Side-chain chemistry of a minibinder for a Bacteroidaceae DUF1570 protein

The site on this DUF1570 domain-containing protein from Bacteroidaceae is a mostly helical surface where aliphatic and aromatic side chains lie among charged and polar ones. A binder has to cover the greasy patches while leaving the polar groups with a partner or access to water.

Target: MSREKEYQQGLGVIYHELSHHLTLQITAGRPPIWLNEGLAEYFEHCKVNKKGLQHTFTEYEKGRIRTIYMLGDIDLPTFINSRQNEFMKQQRTDEQYAYILSHALVTFWIEKAPRQIFRDFVLSLQNKDDSSTVSERIEQIYTGGFKQFEKDFEAFCK

Starting minibinder: MTKKEKKEIIKELKDLMGAFIKTVLGIDPEEDPEELIKIFGVDPGEFQLKVYELLAKRPEFKDVANELIKDAKKRMKKKKKKK

Here is the predicted structure of the unmutated complex.
């Protein structure tokens, strides 16, 4: 492997780890797993240039998400509320399904949802006295509630 | 790794941190530094040092990271002395 390729691969890993650290800070140490891994995937696939941030969501990833929706295999409330063990179970049985879905969720929030709604959701996680599940927080914050969030996300994935 | 390559890594990491903050939080780090301290709960310099410590865990970046850590600590010390 050339020195240039080794350098670029190392940067991708660092972007991934940096994203974890930033996410941990802005959520006061307890981000949902999909948010934590999805932001890490998002920024691992970013380049920063003269025009700003350039993100890539690959054709392979798009194809995988469309297939999952066509097969009726998406249970979004369960996935969004999952903990580490449940998340890793899906990853073991679904050939990196959990990471691809996390990446797609974050891409949707960043690129399609209004920025203030995503910011409000992310910062709401700092309130450790709030016992709401992740899906309940989305119900409260997302315009039209969790059902509308599901509709909008499915439309984004098509 | 050359001195030029090290400077490029520093710039890319700072640009990415800025891009993360703008993308996720909708805050311009240049315009609202006080809001960043409130959200992150730490001084931006201390946060930057933590990033360099993560870089140091990778063998391919260890030398660059040690230089960045040294420089960051020097800047933080200098900033505390300035009146």
């Amino acid at each position: 492997m050339s020195r240039e390729k080794e350098y670029q691969q190392g940067l991708g890993v660092i972007y991934h780890e940096l994203s974890h650290h930033l996410t941990l800070q802005i959520t006061a140490g307890r981000p949902p797993i999909w948010l934590n891994e999805g932001l890490a995937e998002y920024f691992e696939h970013c380049k920063v240039n003269k025009k700003g941030l350039q993100h890539t969501f690959t054709e392979y990833e798009k194809g995988r998400i469309r297939t999952i929706y066509m097969l009726g295999d998406i249970d979004l409330p369960t996935f969004i509320n999952s903990r580490q063990n449940e998340f890793m179970k899906q990853q073991r049985t679904d050939e990196q399904y959990a990471y691809i879905l996390s990446h797609a969720l974050v891409t949707f929030w960043i690129e399609k949802a209004p920025r203030q709604i995503f910011r409000d959701f992310v910062l709401s996680l700092q309130n450790k006295d709030d016992s709401s599940t992740v899906s309940e927080r989305i119900e409260q914050i997302y315009t039209g509630g969790f059902k509308q969030f599901e509709k909008d996300f499915e439309a984004f994935c098509k | 790794m050359t001195k030029k390559e090290k400077k490029e890594i520093i710039k890319e990491l700072k640009d990415l941190m800025g891009a993360f903050i703008k993308t996720v939080l909708g805050i311009d780090p240049e315009e609202d530094p006080e809001e960043l301290i409130k959200i992150f709960g730490v001084d931006p310099g201390e946060f930057q040092l933590k990033v360099y410590e993560l870089l140091a865990k990778r063998p391919e970046f260890k030398d660059v990271a040690n230089e960045l850590i040294k420089d960051a600590k020097k800047r933080m010390k200098k900033k505390k002395k300035k009146k």

All structures here are computed, as is every verdict on whether a substitution strengthens, weakens or maintains binding; nothing is measured. Each variant is made from the baseline, the best binder so far, and compared with it.

With A19H/L54A, predicted affinity rises sharply. In binder helix 1, A19 rests on target L53, and the larger histidine reaches target G52 as well. In helix 3, alanine keeps the contact that leucine makes with target H21. Elsewhere, binder I9, F47 and F61 pick up target L11, I26 and V13, respectively, suggesting that the binder settles more closely. Neither substitution can take sole credit, and both enter the baseline.

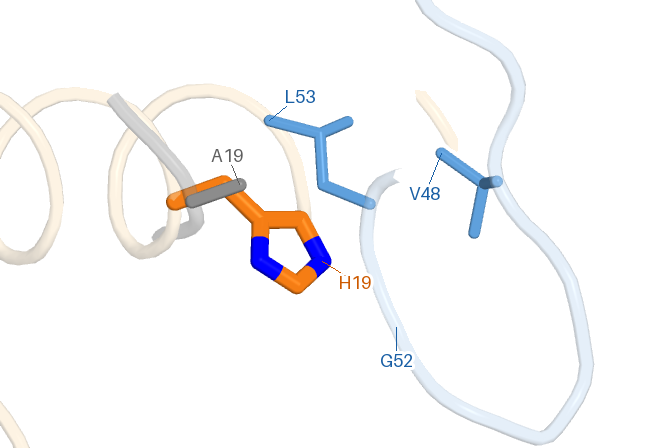
A19H beside target V48, G52 and L53, with the old side chain gray, the new one orange and target residues blue. The close-ups each come from a single predicted structure, whose polar contacts are dashed; the description keeps to bonds found in a majority of the models.

Predicted affinity falls with E12F/F47L. In helix 1, E12 hydrogen-bonds to target Y7, whereas phenylalanine lies against target Y15 and V48. In helix 3, F47 covers target L22, Q25 and I26, and leucine no longer reaches I26. The missing bond or the reduced coverage could be responsible. The baseline stays.

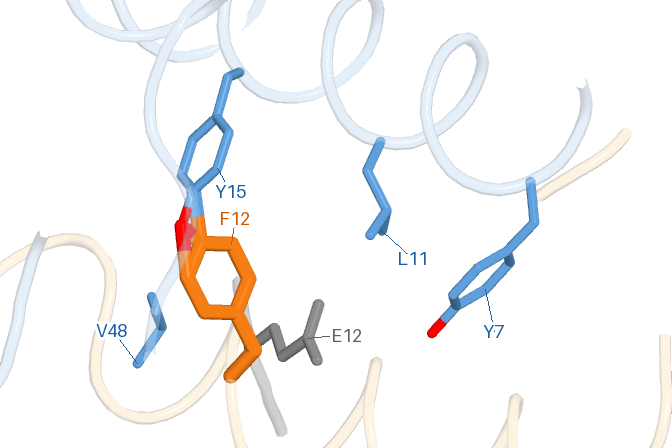
E12F with target Y7, L11, Y15 and V48.

E12L/F47W also makes predicted affinity fall and is set aside. Leucine trades the hydrogen bond to target Y7 for nonpolar contact with target L11 and V48. Tryptophan, although larger than phenylalanine, only grazes target L22 and leaves Q25 and I26, so its shape may suit this patch poorly.

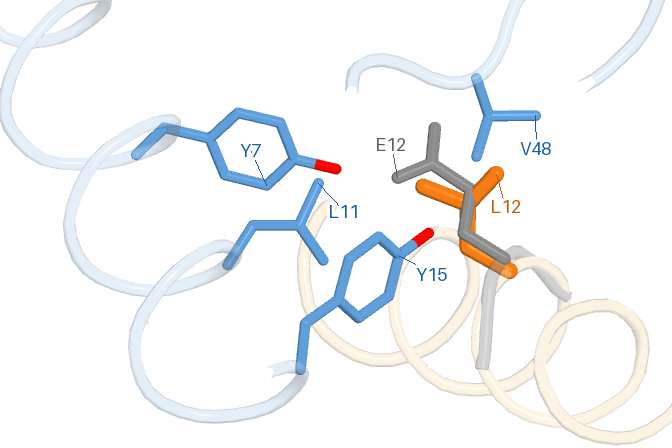
E12L with target Y7, L11, Y15 and V48.

For E12I/A54L, predicted affinity falls steeply. Isoleucine meets target L11, Y15 and V48, but its side chain cannot hydrogen-bond to Y7. The restored leucine still touches target H21, while binder I9 and F47 lose their recently gained contacts with target L11 and I26. Leucine at 54 may therefore shift how the binder sits, though the two substitutions are not separated. Neither is kept.

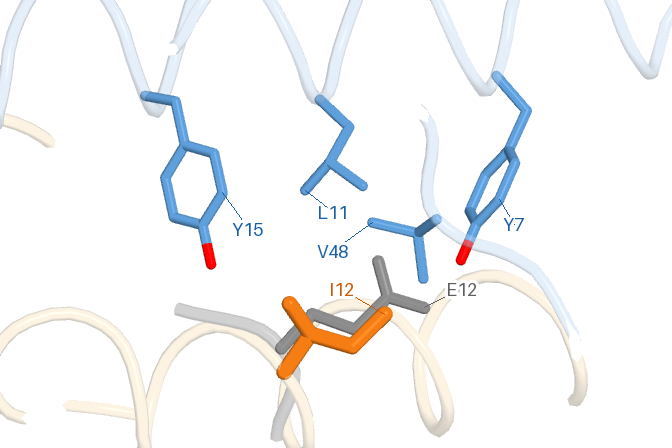
E12I with target Y7, L11, Y15 and V48.

The variant I9F/F47S brings a fall in predicted affinity. In helix 1, phenylalanine adds target G10 and I14 to isoleucine's contacts with Y7 and L11. Serine hydrogen-bonds to target Q25 but gives up L22 and I26. A new polar bond plausibly does not repay the loss of that hydrophobic cover, and the baseline retains I9 and F47.

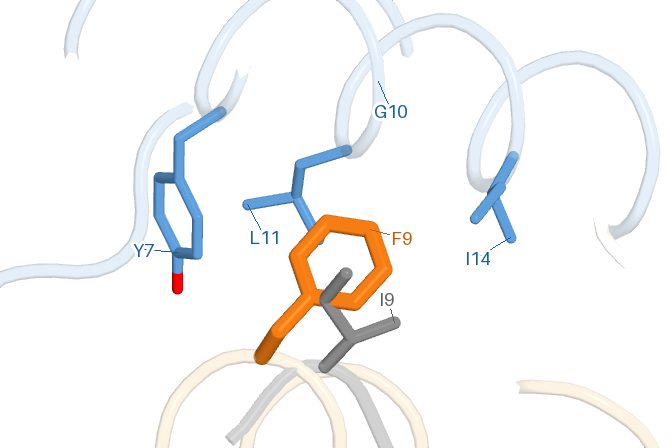
I9F among target Y7, G10, L11 and I14.

Predicted affinity rises with V51A/R58K. In helix 3, V51 touches target L18, H21 and L22, and alanine keeps only L22. In the following loop, lysine preserves arginine's salt bridge to target E17 without the accompanying packing. These local losses do not explain the gain, but binder L13, L25 and F40 now pack against target L11, R119 and L123, respectively, perhaps reflecting a better overall fit. Both substitutions carry forward.

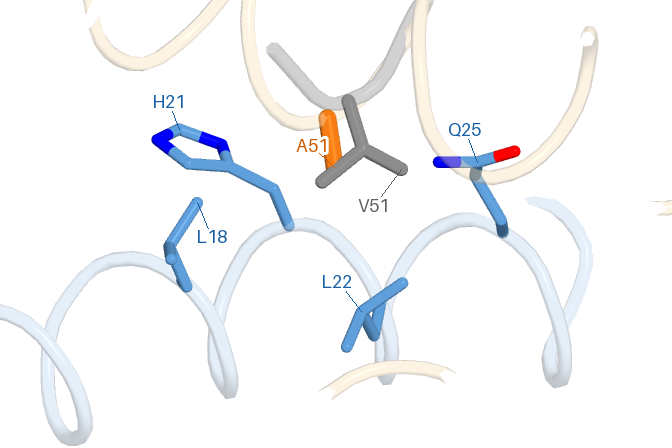
V51A facing target L18, H21, L22 and Q25.

When A54L/K58R restores two starting residues, predicted affinity falls. Position 54 still touches target H21 and position 58 still pairs with target E17, so the local contacts offer little explanation. Farther away, binder F40 loses target L123. The baseline keeps A54 and K58.

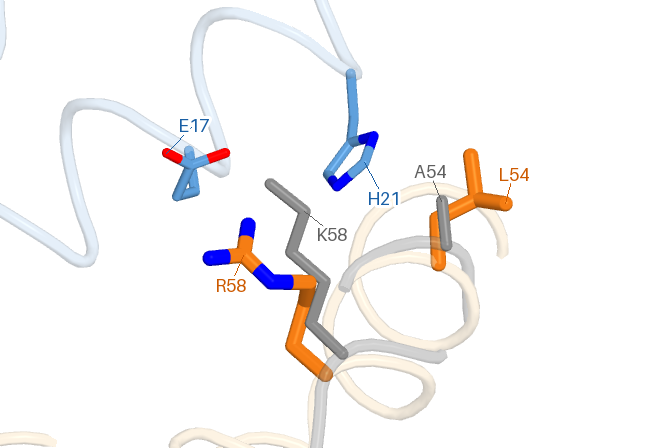
K58R and A54L with target E17 and H21.

With E8K/I9L, both in helix 1, predicted affinity rises. E8 only brushes target Y7, whereas lysine lies against that ring and forms a salt bridge with target E4, a sensible pairing beside an acidic residue. Leucine keeps contact with target Y7, exchanges L11 for I14, and hydrogen-bonds to Y7 through its backbone. Charge, packing or both may contribute, and the pair joins the baseline.

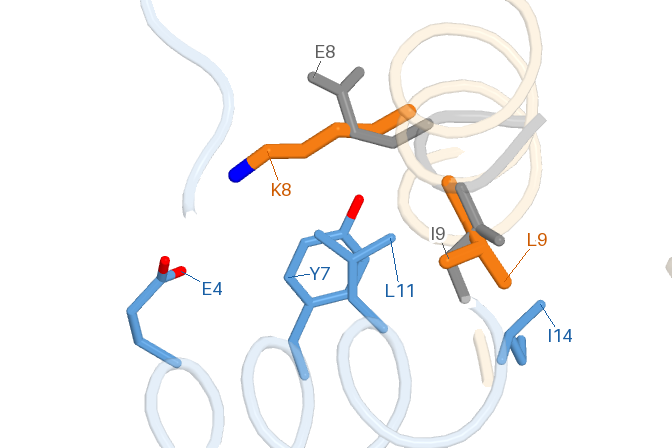
I9L and E8K with target E4, Y7, L11 and I14.

Predicted affinity falls for D15Y/F61Y, which is not adopted. In helix 1, D15 has no stable partner, and tyrosine finds target V48 and G52. Nearby, however, binder H19 loses target G52 and binder L16 rearranges its contacts. Loop residue F61 spans target V13, I14 and E17, while tyrosine holds only I14, possibly because its hydroxyl is awkward to accommodate.

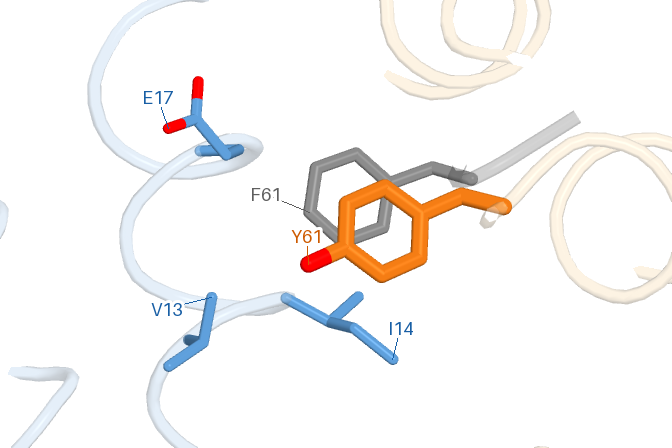
F61Y beside target V13, I14 and E17.

E12Q/F40L leaves predicted affinity about level. Glutamine retains glutamate's hydrogen bonds to target Y7 and Y15 and adds one to the backbone of target V48. In helix 2, F40 contacts target I26 and L123, whereas leucine merely skims I26. Hydrogen bonding may matter more than charge at position 12, although a gain there could mask a loss at 40. The baseline is unchanged.

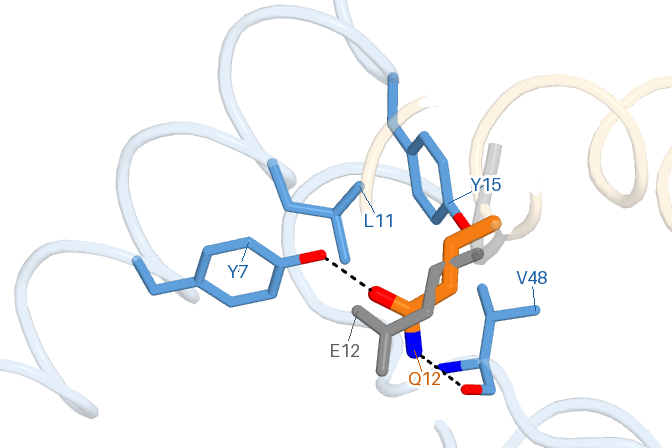
E12Q with target Y7, L11, Y15 and V48.

With E35W/I39D in helix 2, predicted affinity falls. Tryptophan gives up the salt bridge from E35 to target R119 and finds no lasting partner. Aspartate takes over that bridge, at the expense of isoleucine's contact with target L123. Binder L25 also loses its backbone hydrogen bond to R119. Moving the charge seems to cost the interactions around it, and the variant is dropped.

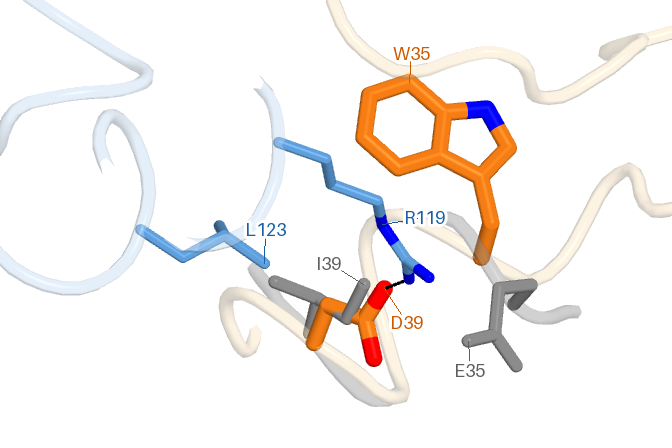
I39D and E35W near target R119 and L123.

Predicted affinity holds roughly steady with V24I/A54E, so the baseline stands. At the end of helix 1, V24 sits against target F43, F118 and V122; isoleucine exchanges F43 for target I26 and L39, remaining in hydrophobic surroundings. Glutamate touches target H21 as alanine does, which suggests that position 54 need not be small.

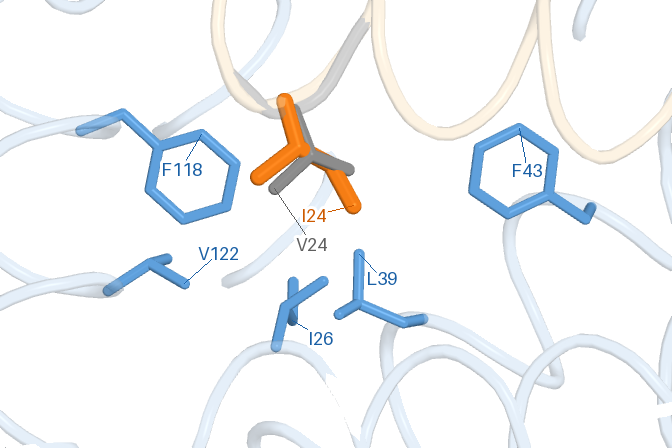
V24I among target I26, L39, F43, F118 and V122.

K22S/V24Y produces a large fall in predicted affinity. Serine keeps the bond from position 22 in helix 1 to target R115, which uses the binder's backbone. Tyrosine leaves target F118 and V122, contacts target L22, I26, L39 and F43, and hydrogen-bonds to target T23. Along the same helix, binder E12 loses target L11 and Y15, and binder L16 loses target L18. The bulky ring may be displacing helix 1. Neither substitution is retained.

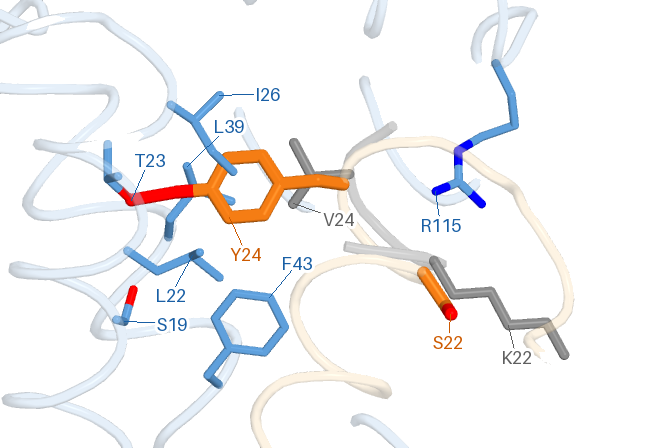
V24Y and K22S with target S19, L22, T23, I26, L39, F43 and R115.

For L13A/L55Y, predicted affinity falls sharply as well. In helix 1, L13 nestles against target L11, I14 and Y15, which alanine scarcely reaches. In helix 3, tyrosine keeps leucine's contact with target L18 and adds E17, while binder F61 loses target I14. Poorer burial around I14 is a plausible cause, and either substitution could contribute. The baseline stays.

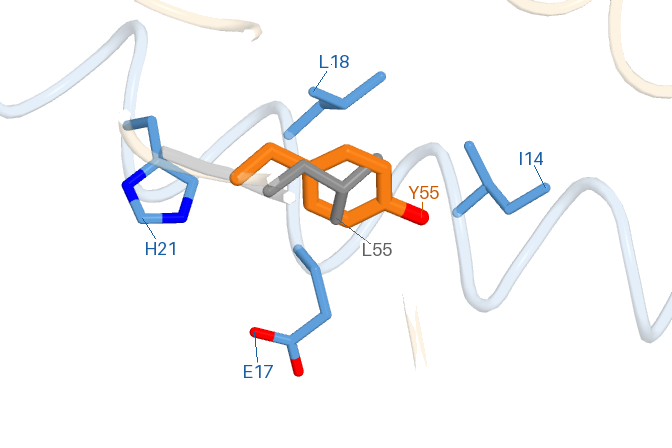
L55Y beside target I14, E17, L18 and H21.

With K22R/T23R in helix 1, predicted affinity is essentially unchanged. Both positions keep their backbone bonds to target R115. Like threonine, R23 contacts target F43 and I110, and it adds hydrogen bonds to target Y42 and the backbone of L53. Binder E12, M17 and H19 lose packing against target L11, L22 and G52, respectively, which may cancel the benefit. The pair is not carried forward.

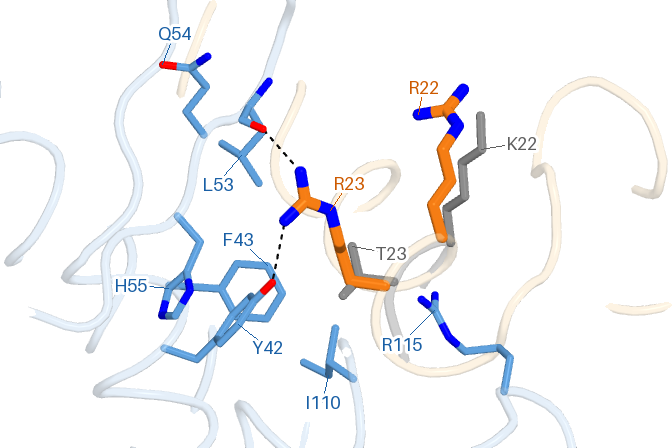
T23R and K22R with target Y42, F43, L53, I110 and R115.

The best design overall carries E8K/I9L/A19H/V51A/L54A/R58K. Its predicted affinity is far above that of the start, and its interface is modelled with confidence.

Final minibinder: MTKKEKKKLIKELKDLMGHFIKTVLGIDPEEDPEELIKIFGVDPGEFQLKAYEALAKKPEFKDVANELIKDAKKRMKKKKKKK

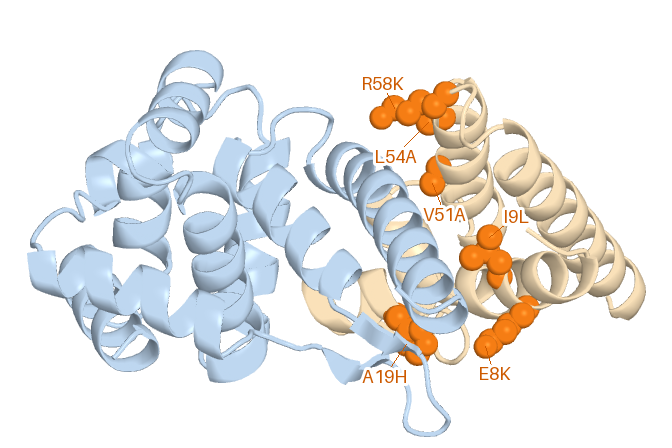
The whole final complex, with the target pale blue, the binder pale orange and side chains that differ from the start as orange spheres.

The predictions favor a broad hydrophobic face with well-placed polar partners, though every preference is inferred from paired substitutions. In binder helix 1, L9, L13, L16 and F20 cover the target helix running through Y7 and I26, and a valine or isoleucine at 24 fits against target F118 and V122. Alongside them, the favored residues are lysine at 8 for target E4, glutamate or glutamine at 12 for target Y7, and histidine at 19 over target G52 and L53. Binder positions 22, 23 and 25 offer backbone groups to target R115 and R119.

Beyond helix 1, the predictions favor an acid at binder position 35 for target R119, nonpolar residues at 39, 40 and 55, phenylalanine at 47 and 61, alanine at 51, alanine or possibly glutamate at 54, and lysine at 58 for target E17. They disfavor variants with a hydrophobic residue at 12, a shortened side chain at 13, tyrosine at 24, 55 or 61, leucine at 54, a replacement for F47, or the acid moved from 35 to 39.